# Sequential variants of a 64-residue minibinder against a BFN domain-containing protein from *Loigolactobacillus*

The target was a BFN domain-containing protein from *Loigolactobacillus*.

Target sequence: MKQIAGTIMLFDDNGEPNFLVTEKADRYHLLLTTQEAHKTPLASILGMLKWQLGVDVTMLRLSELSNVIIRGNDVSLFVFKWGTLTPQQLADNIEKLRQAGYTFERPKKLRGLLAEIDMSGVPHFD

Starting binder sequence: SEPLKAYYFNEEYKGKKYRVKIELPDVPLEKVDGAPATLYDANGKELAKFKFDLYSSDYFKPIQ

The two are predicted to dock like this:
């Protein structure tokens, strides 16, 4: 069963990207789900965002898709971004995510998580 | 119109490995009403073209 990881990239006032993560047992984690039969990996991770986390997925865009290895598992990693949101729309989404235990964190706080992601395991196909 | 960007992900079906290319514009995903997608076998041979569906997809049904 293929694992699917996801995050949302959000730029702060200094132009630095922050990433959506959750903290469990003093470690940061990406969104994680598994692909259901008859659904794309994208549909599976969007479904998690919409139905489990209550995020308004209508303004999400895809920023990047990488096939990575995380702790020996082959994982599709989706990086989303929002299009233009009003300040209130953004605040509402951030609050829903915070209530679900997810926050946006700077890369400096995510060095342990990023060290677990092996980008070299993706075969070239073209 | 917006230029399309290609994204690739791996699939496995009935014990065989495949790769799927999807081509998306830089727009909100809800506004994508079918996006070009291509199914390849493990050797890079194109097997099918289909329309990407955000909620469900049957990669192995012909799209003609």
């Amino acid at each position: 069963m293929k694992q699917i990881a996801g995050t949302i990239m959000l730029f702060d006032d200094n132009g630095e990207p922050n990433f959506l993560v959750t903290e469990k047992a003093d470690r940061y984690h990406l969104l994680l789900t598994t692909q259901e039969a008859h659904k794309t990996p994208l549909a599976s991770i969007l479904g998690m965002l919409k139905w489990q986390l209550g995020v308004d997925v209508t303004m999400l865009r895809l920023s990047e898709l990488s096939n990575v290895i995380i702790r020996g598992n082959d994982v599709s990693l989706f990086v989303f971004k929002w299009g233009t949101l009003t300040p209130q729309q953004l605040a509402d989404n951030i609050e829903k995510l915070r209530q679900a235990g997810y926050t946006f964190e700077r890369p400096k706080k995510l060095r342990g998580l990023l060290a677990e992601i092996d980008m070299s395991g993706v075969p070239h196909f073209d | 119109s917006e230029p399309l960007k290609a994204y690739y992900f791996n699939e496995e079906y009935k014990g065989k490995k495949y790769r799927v290319k999807i081509e998306l514009p830089d727009v909100p995903l809800e506004k994508v009403d079918g996006a070009p997608a291509t199914l390849y076998d493990a050797n890079g041979k194109e097997l099918a073209k289909f329309k990407f569906d955000l909620y469900s997809s049957d990669y192995f049904k012909p799209i003609q």

All structures and outcomes below were computed; every change in binding is a prediction, not a measurement.

1. The variant D41S/Y59F changed one loop residue and one residue of the C-terminal helix in the starting design, which served as the first baseline. It scored about level with that baseline, which was kept. Binder residue 59 packed against the target's T40 both as tyrosine and as phenylalanine, so the ring was probably more important there than the hydroxyl. D41 had made only a marginal contact with the target's F125, and S41 made no lasting one. The backbone hydrogen bond between the binder's S57 and the target's H38 also disappeared, without a visible penalty.

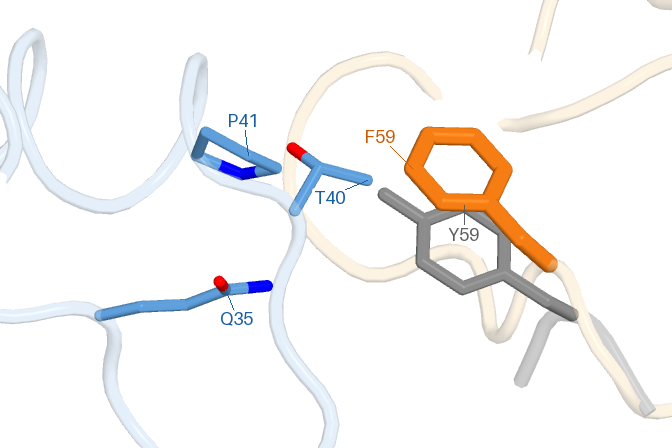
Close-up of Y59F near target residues Q35, T40 and P41, with the old side chain in gray, the new one in orange and the target's residues in blue. Dashes in these pictures mark polar contacts in a single prediction; the text counts only contacts that most of the models share.

2. The variant Y8H/F9Y/P62L altered two neighbouring residues in the binder's first strand and one in its C-terminal helix. It scored far above the baseline, and all three mutations were carried forward. H8 kept the hydrogen bond that the backbone at this position made to the target's N67. Y9 still packed on the target's P41 and L65, as F9 had; tyrosine keeps the aromatic ring and adds a polar hydroxyl, which may suit a partly exposed site. L62, like P62, had no steady target contact, while the binder's L54 newly packed on the target's L46. The three effects could not be separated.

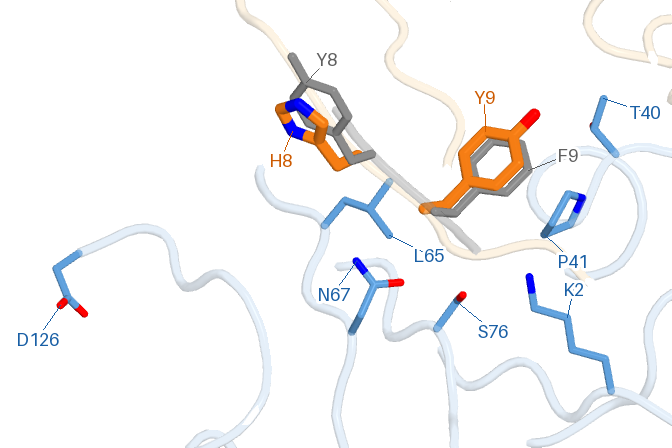
Close-up of F9Y and Y8H with target residues K2, T40, P41, L65, N67, S76 and D126.

3. The variant A6P/E11D/F52T combined two mutations in strand 1 with one in strand 4. The modelled interaction became stronger than the baseline's, and the three mutations were retained. D11 preserved E11's hydrogen bond to the target's Q35 with a shorter acidic side chain. F52 had packed on the target's T40 and L42, whereas T52 touched nothing steadily, so that aromatic contact was apparently dispensable in this combination. Residue 6 had no steady contact before or after. Elsewhere, the binder's L24 gained packing on the target's L62 and Y55 gained a backbone hydrogen bond with T40, while L29 and L54 lost some packing. The contacts do not show which mutation helped.

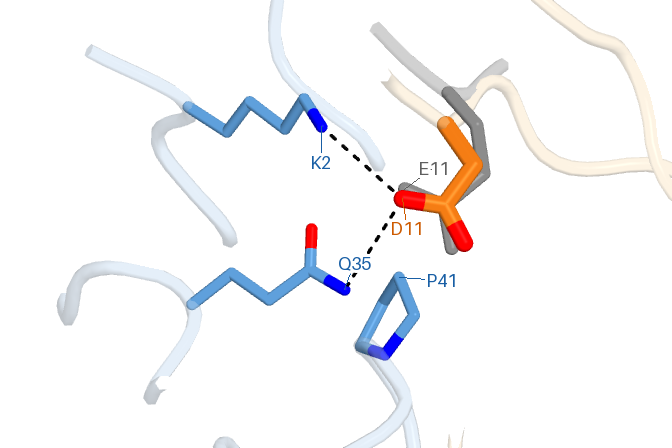
Close-up of E11D with target residues K2, Q35 and P41.

4. The variant E30S/D58K changed a loop residue and a residue at the start of the C-terminal helix. It was predicted to strengthen binding relative to the baseline, and both mutations were kept. E30 had only packed on the target's T58; S30 kept that packing and added a side-chain hydrogen bond to T58's backbone. A small polar side chain therefore seems well suited to this spot. D58K reversed a charge but made no steady contact in either form, so its share of the gain is unknown. L29 recovered packing on the target's L42, while S57 lost its contacts with K39.

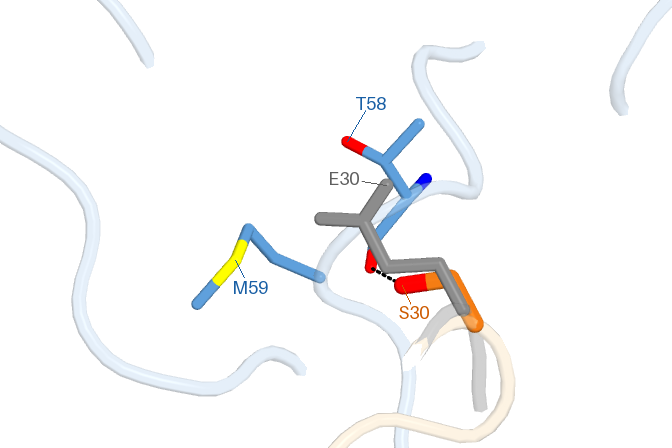
Close-up of E30S with target residues T58 and M59.

5. The variant Y55L/Y59I replaced two tyrosines near the C-terminus, one in a loop and one in the helix. It scored far below the baseline, which was kept, and the binder shifted in its modelled pose. Y55 had packed on the target's A43 and shared a backbone hydrogen bond with T40; L55 made only slight contact with L42. Y59 had packed on T40, but I59 found no steady partner. Backbone hydrogen bonds from L54 and S57 were lost too. Removing both aromatic rings probably loosened this end of the interface, though the pair was not separated.

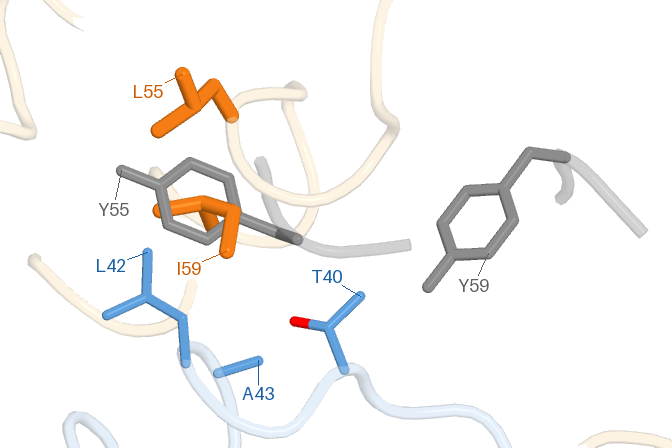
Close-up of Y55L and Y59I, with the old binder laid onto the new pose, and target residues T40, L42 and A43.

6. The variant K17Y/P28A/S57M changed a strand 2 residue and two loop residues. It was predicted to weaken binding greatly, and the baseline stood. The binder could no longer be placed with confidence, so the new contacts are unknown. In the baseline, P28 packed on the target's M59 and R61, and S57 hydrogen-bonded to H38 through both its backbone and its side chain. Methionine cannot replace the latter bond, and alanine offers less surface than proline; either loss may have contributed. K17 had no steady contact to lose.

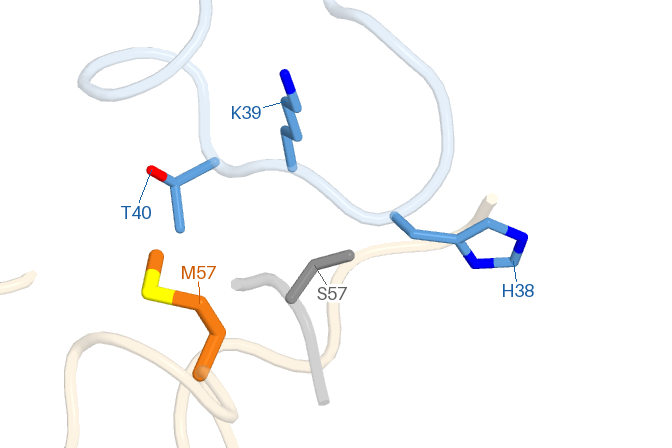
Close-up of S57M, with the variant laid onto the earlier design's pose, and target residues H38, K39 and T40.

7. The variant Y9T/V27T/A42W changed one strand 1 residue and two loop residues. The modelled interaction was far weaker than the baseline's, no reliable pose emerged, and the baseline was unchanged. Y9 had packed on the target's T40, P41 and L65. Threonine has no ring with which to cover that patch, a plausible part of the loss. V27 had only grazed the target's R61, and A42 had made no steady contact, so the old interface says little about either of those mutations.

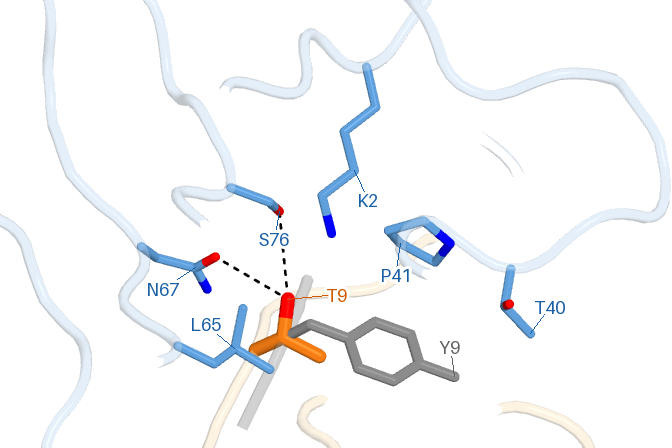
Close-up of Y9T with target residues K2, T40, P41, L65, N67 and S76.

8. The variant N10D/D11G/D26N altered two adjacent strand 1 residues and one loop residue. It scored far below the baseline, which remained in place, and its docking was uncertain. D11 had hydrogen-bonded to the target's Q35, and D26 had paired its negative charge with the target's R61. Glycine has no side chain to offer Q35, and asparagine is neutral, so both polar links were probably compromised. N10 had made only light contacts, with K2, P41, N67 and S76.

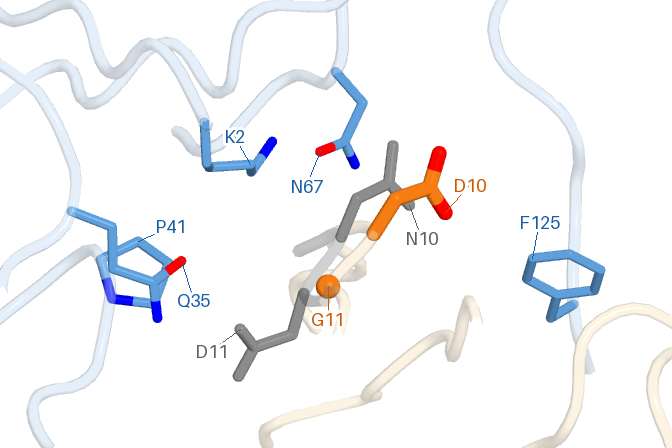
Close-up of N10D and D11G, with the variant laid onto the earlier design's pose, and target residues K2, Q35, P41, N67 and F125.

9. The variant L24M/P28Q/S57G changed a strand 2 residue and two loop residues. Binding was predicted to weaken greatly, and the baseline was retained. The model gave no dependable placement for the binder. L24 had packed on the target's L62, P28 on M59 and R61, and S57 on H38. Glycine removes the side chain that had hydrogen-bonded to H38's backbone, and glutamine puts a polar group where proline had packed. Both changes could have hurt, but their effects cannot be divided.

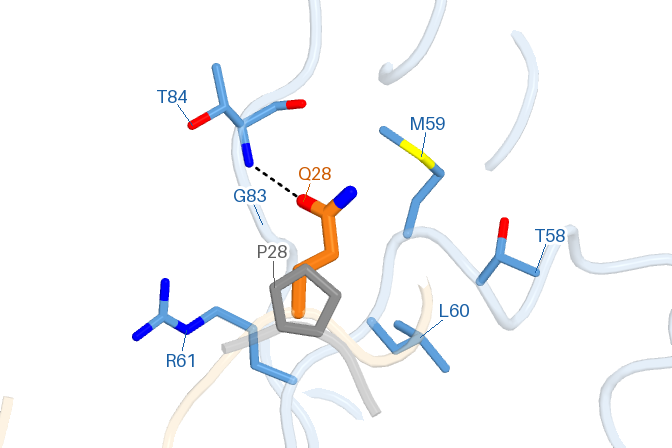
Close-up of P28Q with target residues T58, M59, L60, R61, G83 and T84.

10. The variant Y7N/P28V/L29Q changed a strand 1 residue and two neighbouring loop residues. It scored far below the baseline, which was kept, and its position on the target was unresolved. Y7 had packed on the target's L62, E64 and L65 and hydrogen-bonded through its side chain to L62's backbone. L29 had packed on L42 and F80 while sharing a backbone hydrogen bond with L60. Asparagine and glutamine are both polar and lack the nonpolar surface of the residues they replaced, a likely handicap here. V28 stayed nonpolar, and its own effect is unknown.

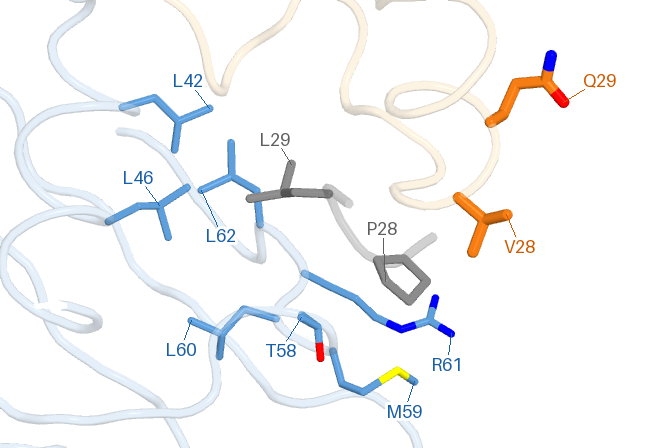
Close-up of L29Q and P28V, with the variant laid onto the earlier design's pose, and target residues L42, L46, T58, M59, L60, R61 and L62.

11. The variant N10I/N43S/S57W changed one strand 1 residue and two loop residues. The modelled interaction became weaker than the baseline's, though not drastically so, and the baseline was kept. I10 gained a backbone hydrogen bond to the target's K2 and packed on N67 and F125. W57 kept the backbone bond with H38 and reached K39 as well, but lost the serine's side-chain bond to H38. Y9 lost its packing on T40, and N43S gave up only a faint touch on F125. Extra nonpolar contact apparently did not make up for these losses.

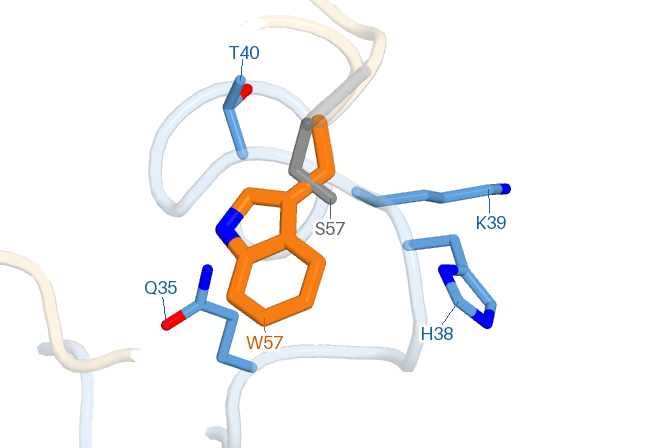
Close-up of S57W with target residues Q35, H38, K39 and T40.

12. The variant Y9T/P28Q/L29F combined a strand 1 mutation with two in the loop after strand 2. It was predicted to bind far more weakly than the baseline, which did not change. No trustworthy pose was obtained. Y9 had covered the target's T40, P41 and L65, P28 had packed on M59 and R61, and L29 on L42 and F80. Threonine again removed the ring at position 9, while phenylalanine put a bulkier one at position 29. The first loss is a reasonable suspect, but no single mutation was isolated.

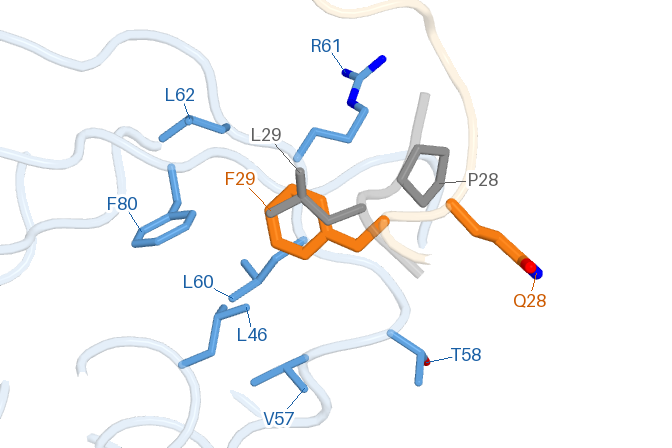
Close-up of L29F and P28Q with target residues L46, V57, T58, L60, R61, L62 and F80.

13. The variant D11P/D26E/S30L altered one strand 1 residue and two loop residues. It scored far below the baseline, which stood, and the binder's placement was not credible. D11 had hydrogen-bonded to the target's Q35, and S30 to T58's backbone through its side chain. Neither proline nor leucine has a side chain able to form such bonds, which may account for part of the drop. E26 kept the negative charge that D26 had set against the target's R61, but on a longer side chain, and retaining the charge did not rescue the combination.

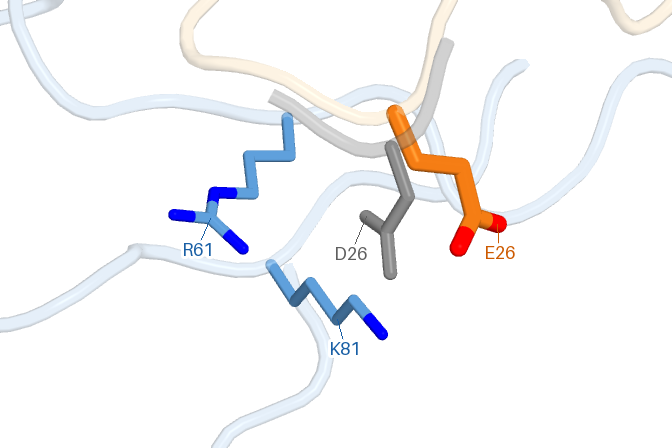
Close-up of D26E with target residues R61 and K81.

14. The variant Y7W/R19W/Y55N changed residues in strand 1, strand 2 and a C-terminal loop. The modelled interaction was far weaker than the baseline's, and the baseline was retained. The binder's pose was too uncertain to read new contacts. Y7 had combined packing on the target's L62, E64 and L65 with a side-chain hydrogen bond to L62's backbone; R19 had packed on F125, and Y55 on A43. Tryptophan is aromatic but larger than tyrosine and has no hydroxyl, so it may fit position 7 poorly. Asparagine also removed the ring at 55.

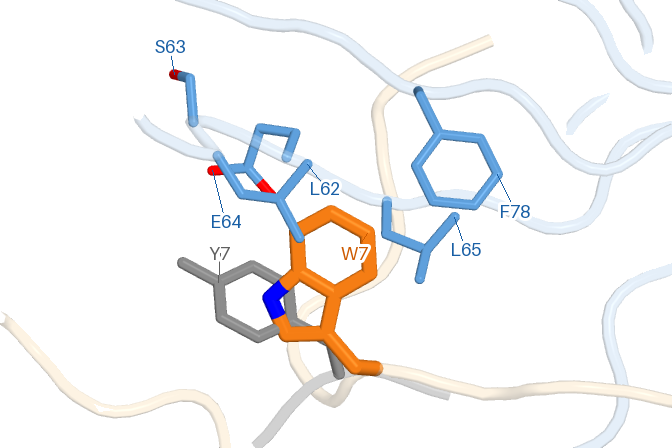
Close-up of Y7W, with the variant laid onto the earlier design's pose, and target residues L62, S63, E64, L65 and F78.

15. The variant K5M/Y55V/S56G changed one strand 1 residue and two adjacent loop residues. It was predicted to weaken binding greatly, and the baseline was kept. K5 had formed a salt bridge with the target's E64 and a side-chain hydrogen bond to S63's backbone; neutral M5 made no steady contact. V55 retained only light touches in place of Y55's packing on A43 and backbone bond with T40. Losing the charge pair and the ring together probably mattered. Residue 56 barely changed its slight contacts, and a new hydrogen bond from N10 to N67 did not compensate.

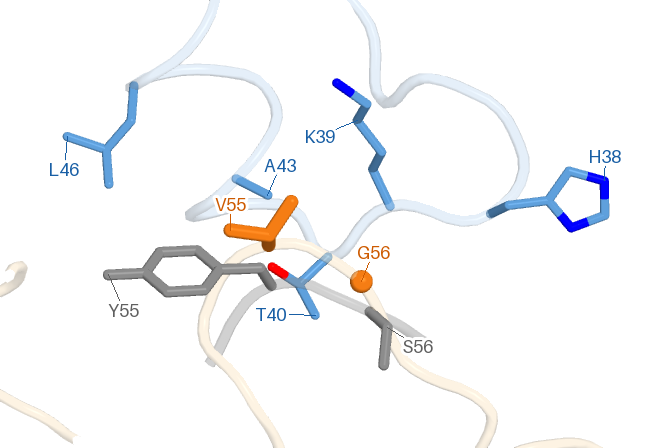
Close-up of Y55V and S56G with target residues H38, K39, T40, A43 and L46.

16. The variant D11N/L24Y/L54E changed residues in strand 1, strand 2 and a C-terminal loop. It scored far below the baseline, which remained, and no settled binding pose was found. D11 had hydrogen-bonded to the target's Q35, L24 had packed on L62, and L54 had bonded to T40 through its backbone. Asparagine can still hydrogen-bond but lacks aspartate's charge, tyrosine is larger and more polar than leucine, and glutamate adds a charge. The old contacts do not reveal which of these was most harmful.

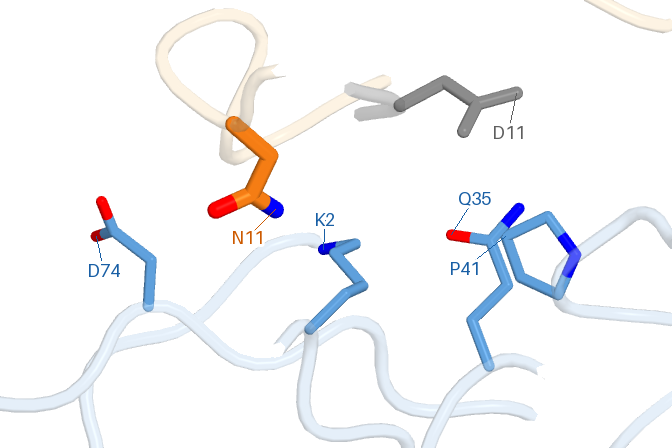
Close-up of D11N, with the variant laid onto the earlier design's pose, and target residues K2, Q35, P41 and D74.

17. The variant Y9R/D11L/K17F changed two strand 1 residues and one in strand 2. Predicted binding was far weaker than the baseline's, and the baseline was unchanged. The model could not settle on a pose. Y9 had packed on the target's T40, P41 and L65, and D11 had hydrogen-bonded to Q35. Arginine exchanged a ring for a positive charge, while leucine could not renew the bond to Q35; both are plausible causes. K17 had no steady target contact, so the interface offers no explanation for any effect of K17F.

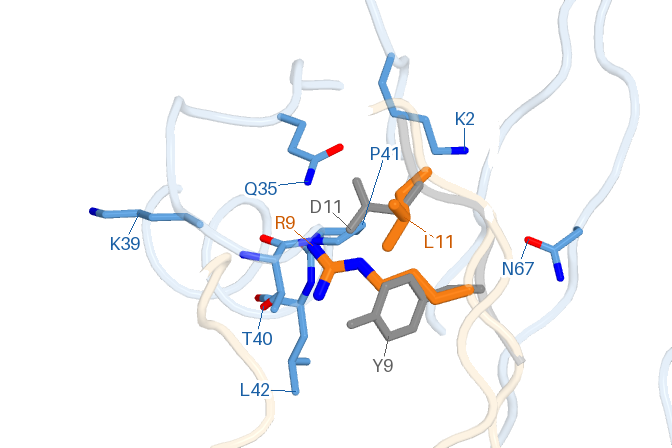
Close-up of Y9R and D11L, with the variant laid onto the earlier design's pose, and target residues K2, Q35, K39, T40, P41, L42 and N67.

18. The variant D26M/P28V/L29Y changed three residues in the loop after strand 2. The modelled interaction became far weaker than the baseline's, which was kept, and the complex lacked a reliable pose. D26 had formed a salt bridge with the target's R61, P28 had packed on M59 and R61, and L29 on L42 and F80. Methionine carries no charge to pair with R61, probably a real cost. Tyrosine also brought a larger, more polar side chain to position 29, but the individual contributions remain unknown.

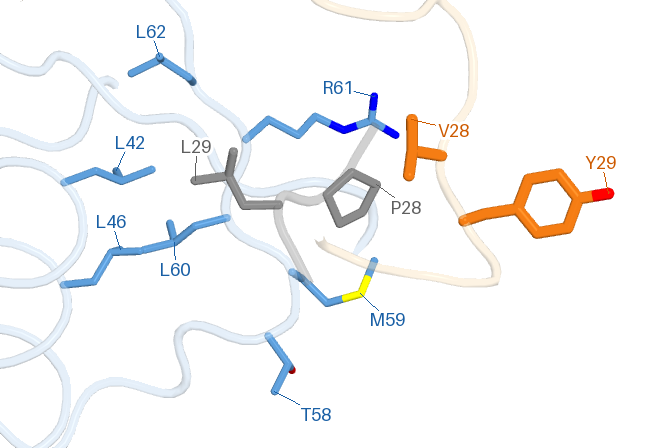
Close-up of L29Y and P28V, with the variant laid onto the earlier design's pose, and target residues L42, L46, T58, M59, L60, R61 and L62.

19. The variant L54T/S57T changed two residues in the C-terminal loop. It scored far below the baseline, which was retained. Yet T54 kept the backbone hydrogen bond to the target's T40, and T57 kept both of its hydrogen bonds to H38 while extending its packing to K39 and T40. L29 also gained packing on the target's L46 and R61. The contacts therefore do not explain the drop.

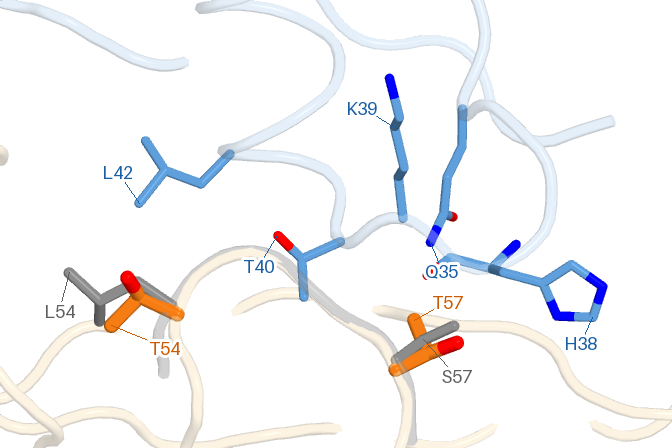
Close-up of S57T and L54T with target residues Q35, H38, K39, T40 and L42.

The best design overall was the fourth variant, which carried Y8H/F9Y/P62L, A6P/E11D/F52T and E30S/D58K together. It was predicted to bind far more strongly than the starting design, through a confidently modelled interface.

Final binder sequence: SEPLKPYHYNDEYKGKKYRVKIELPDVPLSKVDGAPATLYDANGKELAKFKTDLYSSKYFKLIQ

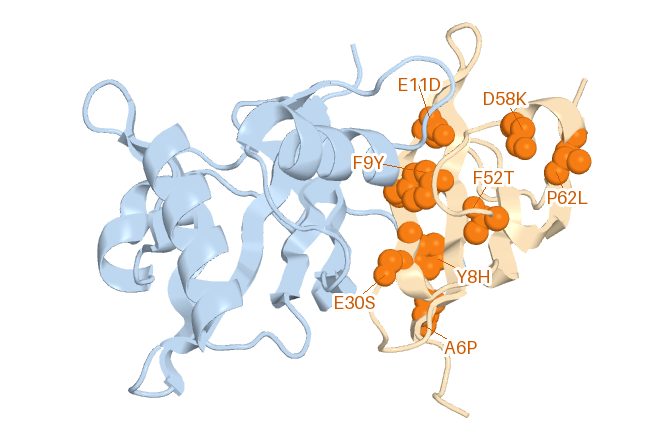
The whole final complex, with the target in pale blue, the binder in pale orange and the side chains that differ from the start as orange spheres.

For this target, the predictions favor a binder whose first strand alternates charge and aromatic surface. Position 5 should be lysine, facing the target's E64, and position 7 tyrosine, against L62 and L65. Position 9 calls for an aromatic residue over P41 and L65, with tyrosine in the best design; threonine and arginine appeared only in much weaker variants. Position 11 favors a short acid near Q35, since glycine, proline, asparagine and leucine all came with large losses.

In the loop after strand 2, the favored set is aspartate at 26 for R61, proline at 28 for M59 and R61, leucine at 29 for L42 and F80, and serine at 30 for T58's backbone. Leucine at 24 covers L62. Toward the C-terminus, tyrosine at 55 and an aromatic residue at 59 suit the area around T40 and A43, and serine at 57 suits H38. Even threonine at 57, which kept those contacts, came with a large loss when joined to L54T.

The predictions advise against removing the rings at 7, 9 and 55, neutralizing K5 or D26, or enlarging the side chains at 29 and 57. These cautions remain provisional, because the unfavorable mutations were always tried in combination and many of those variants had no reliable pose.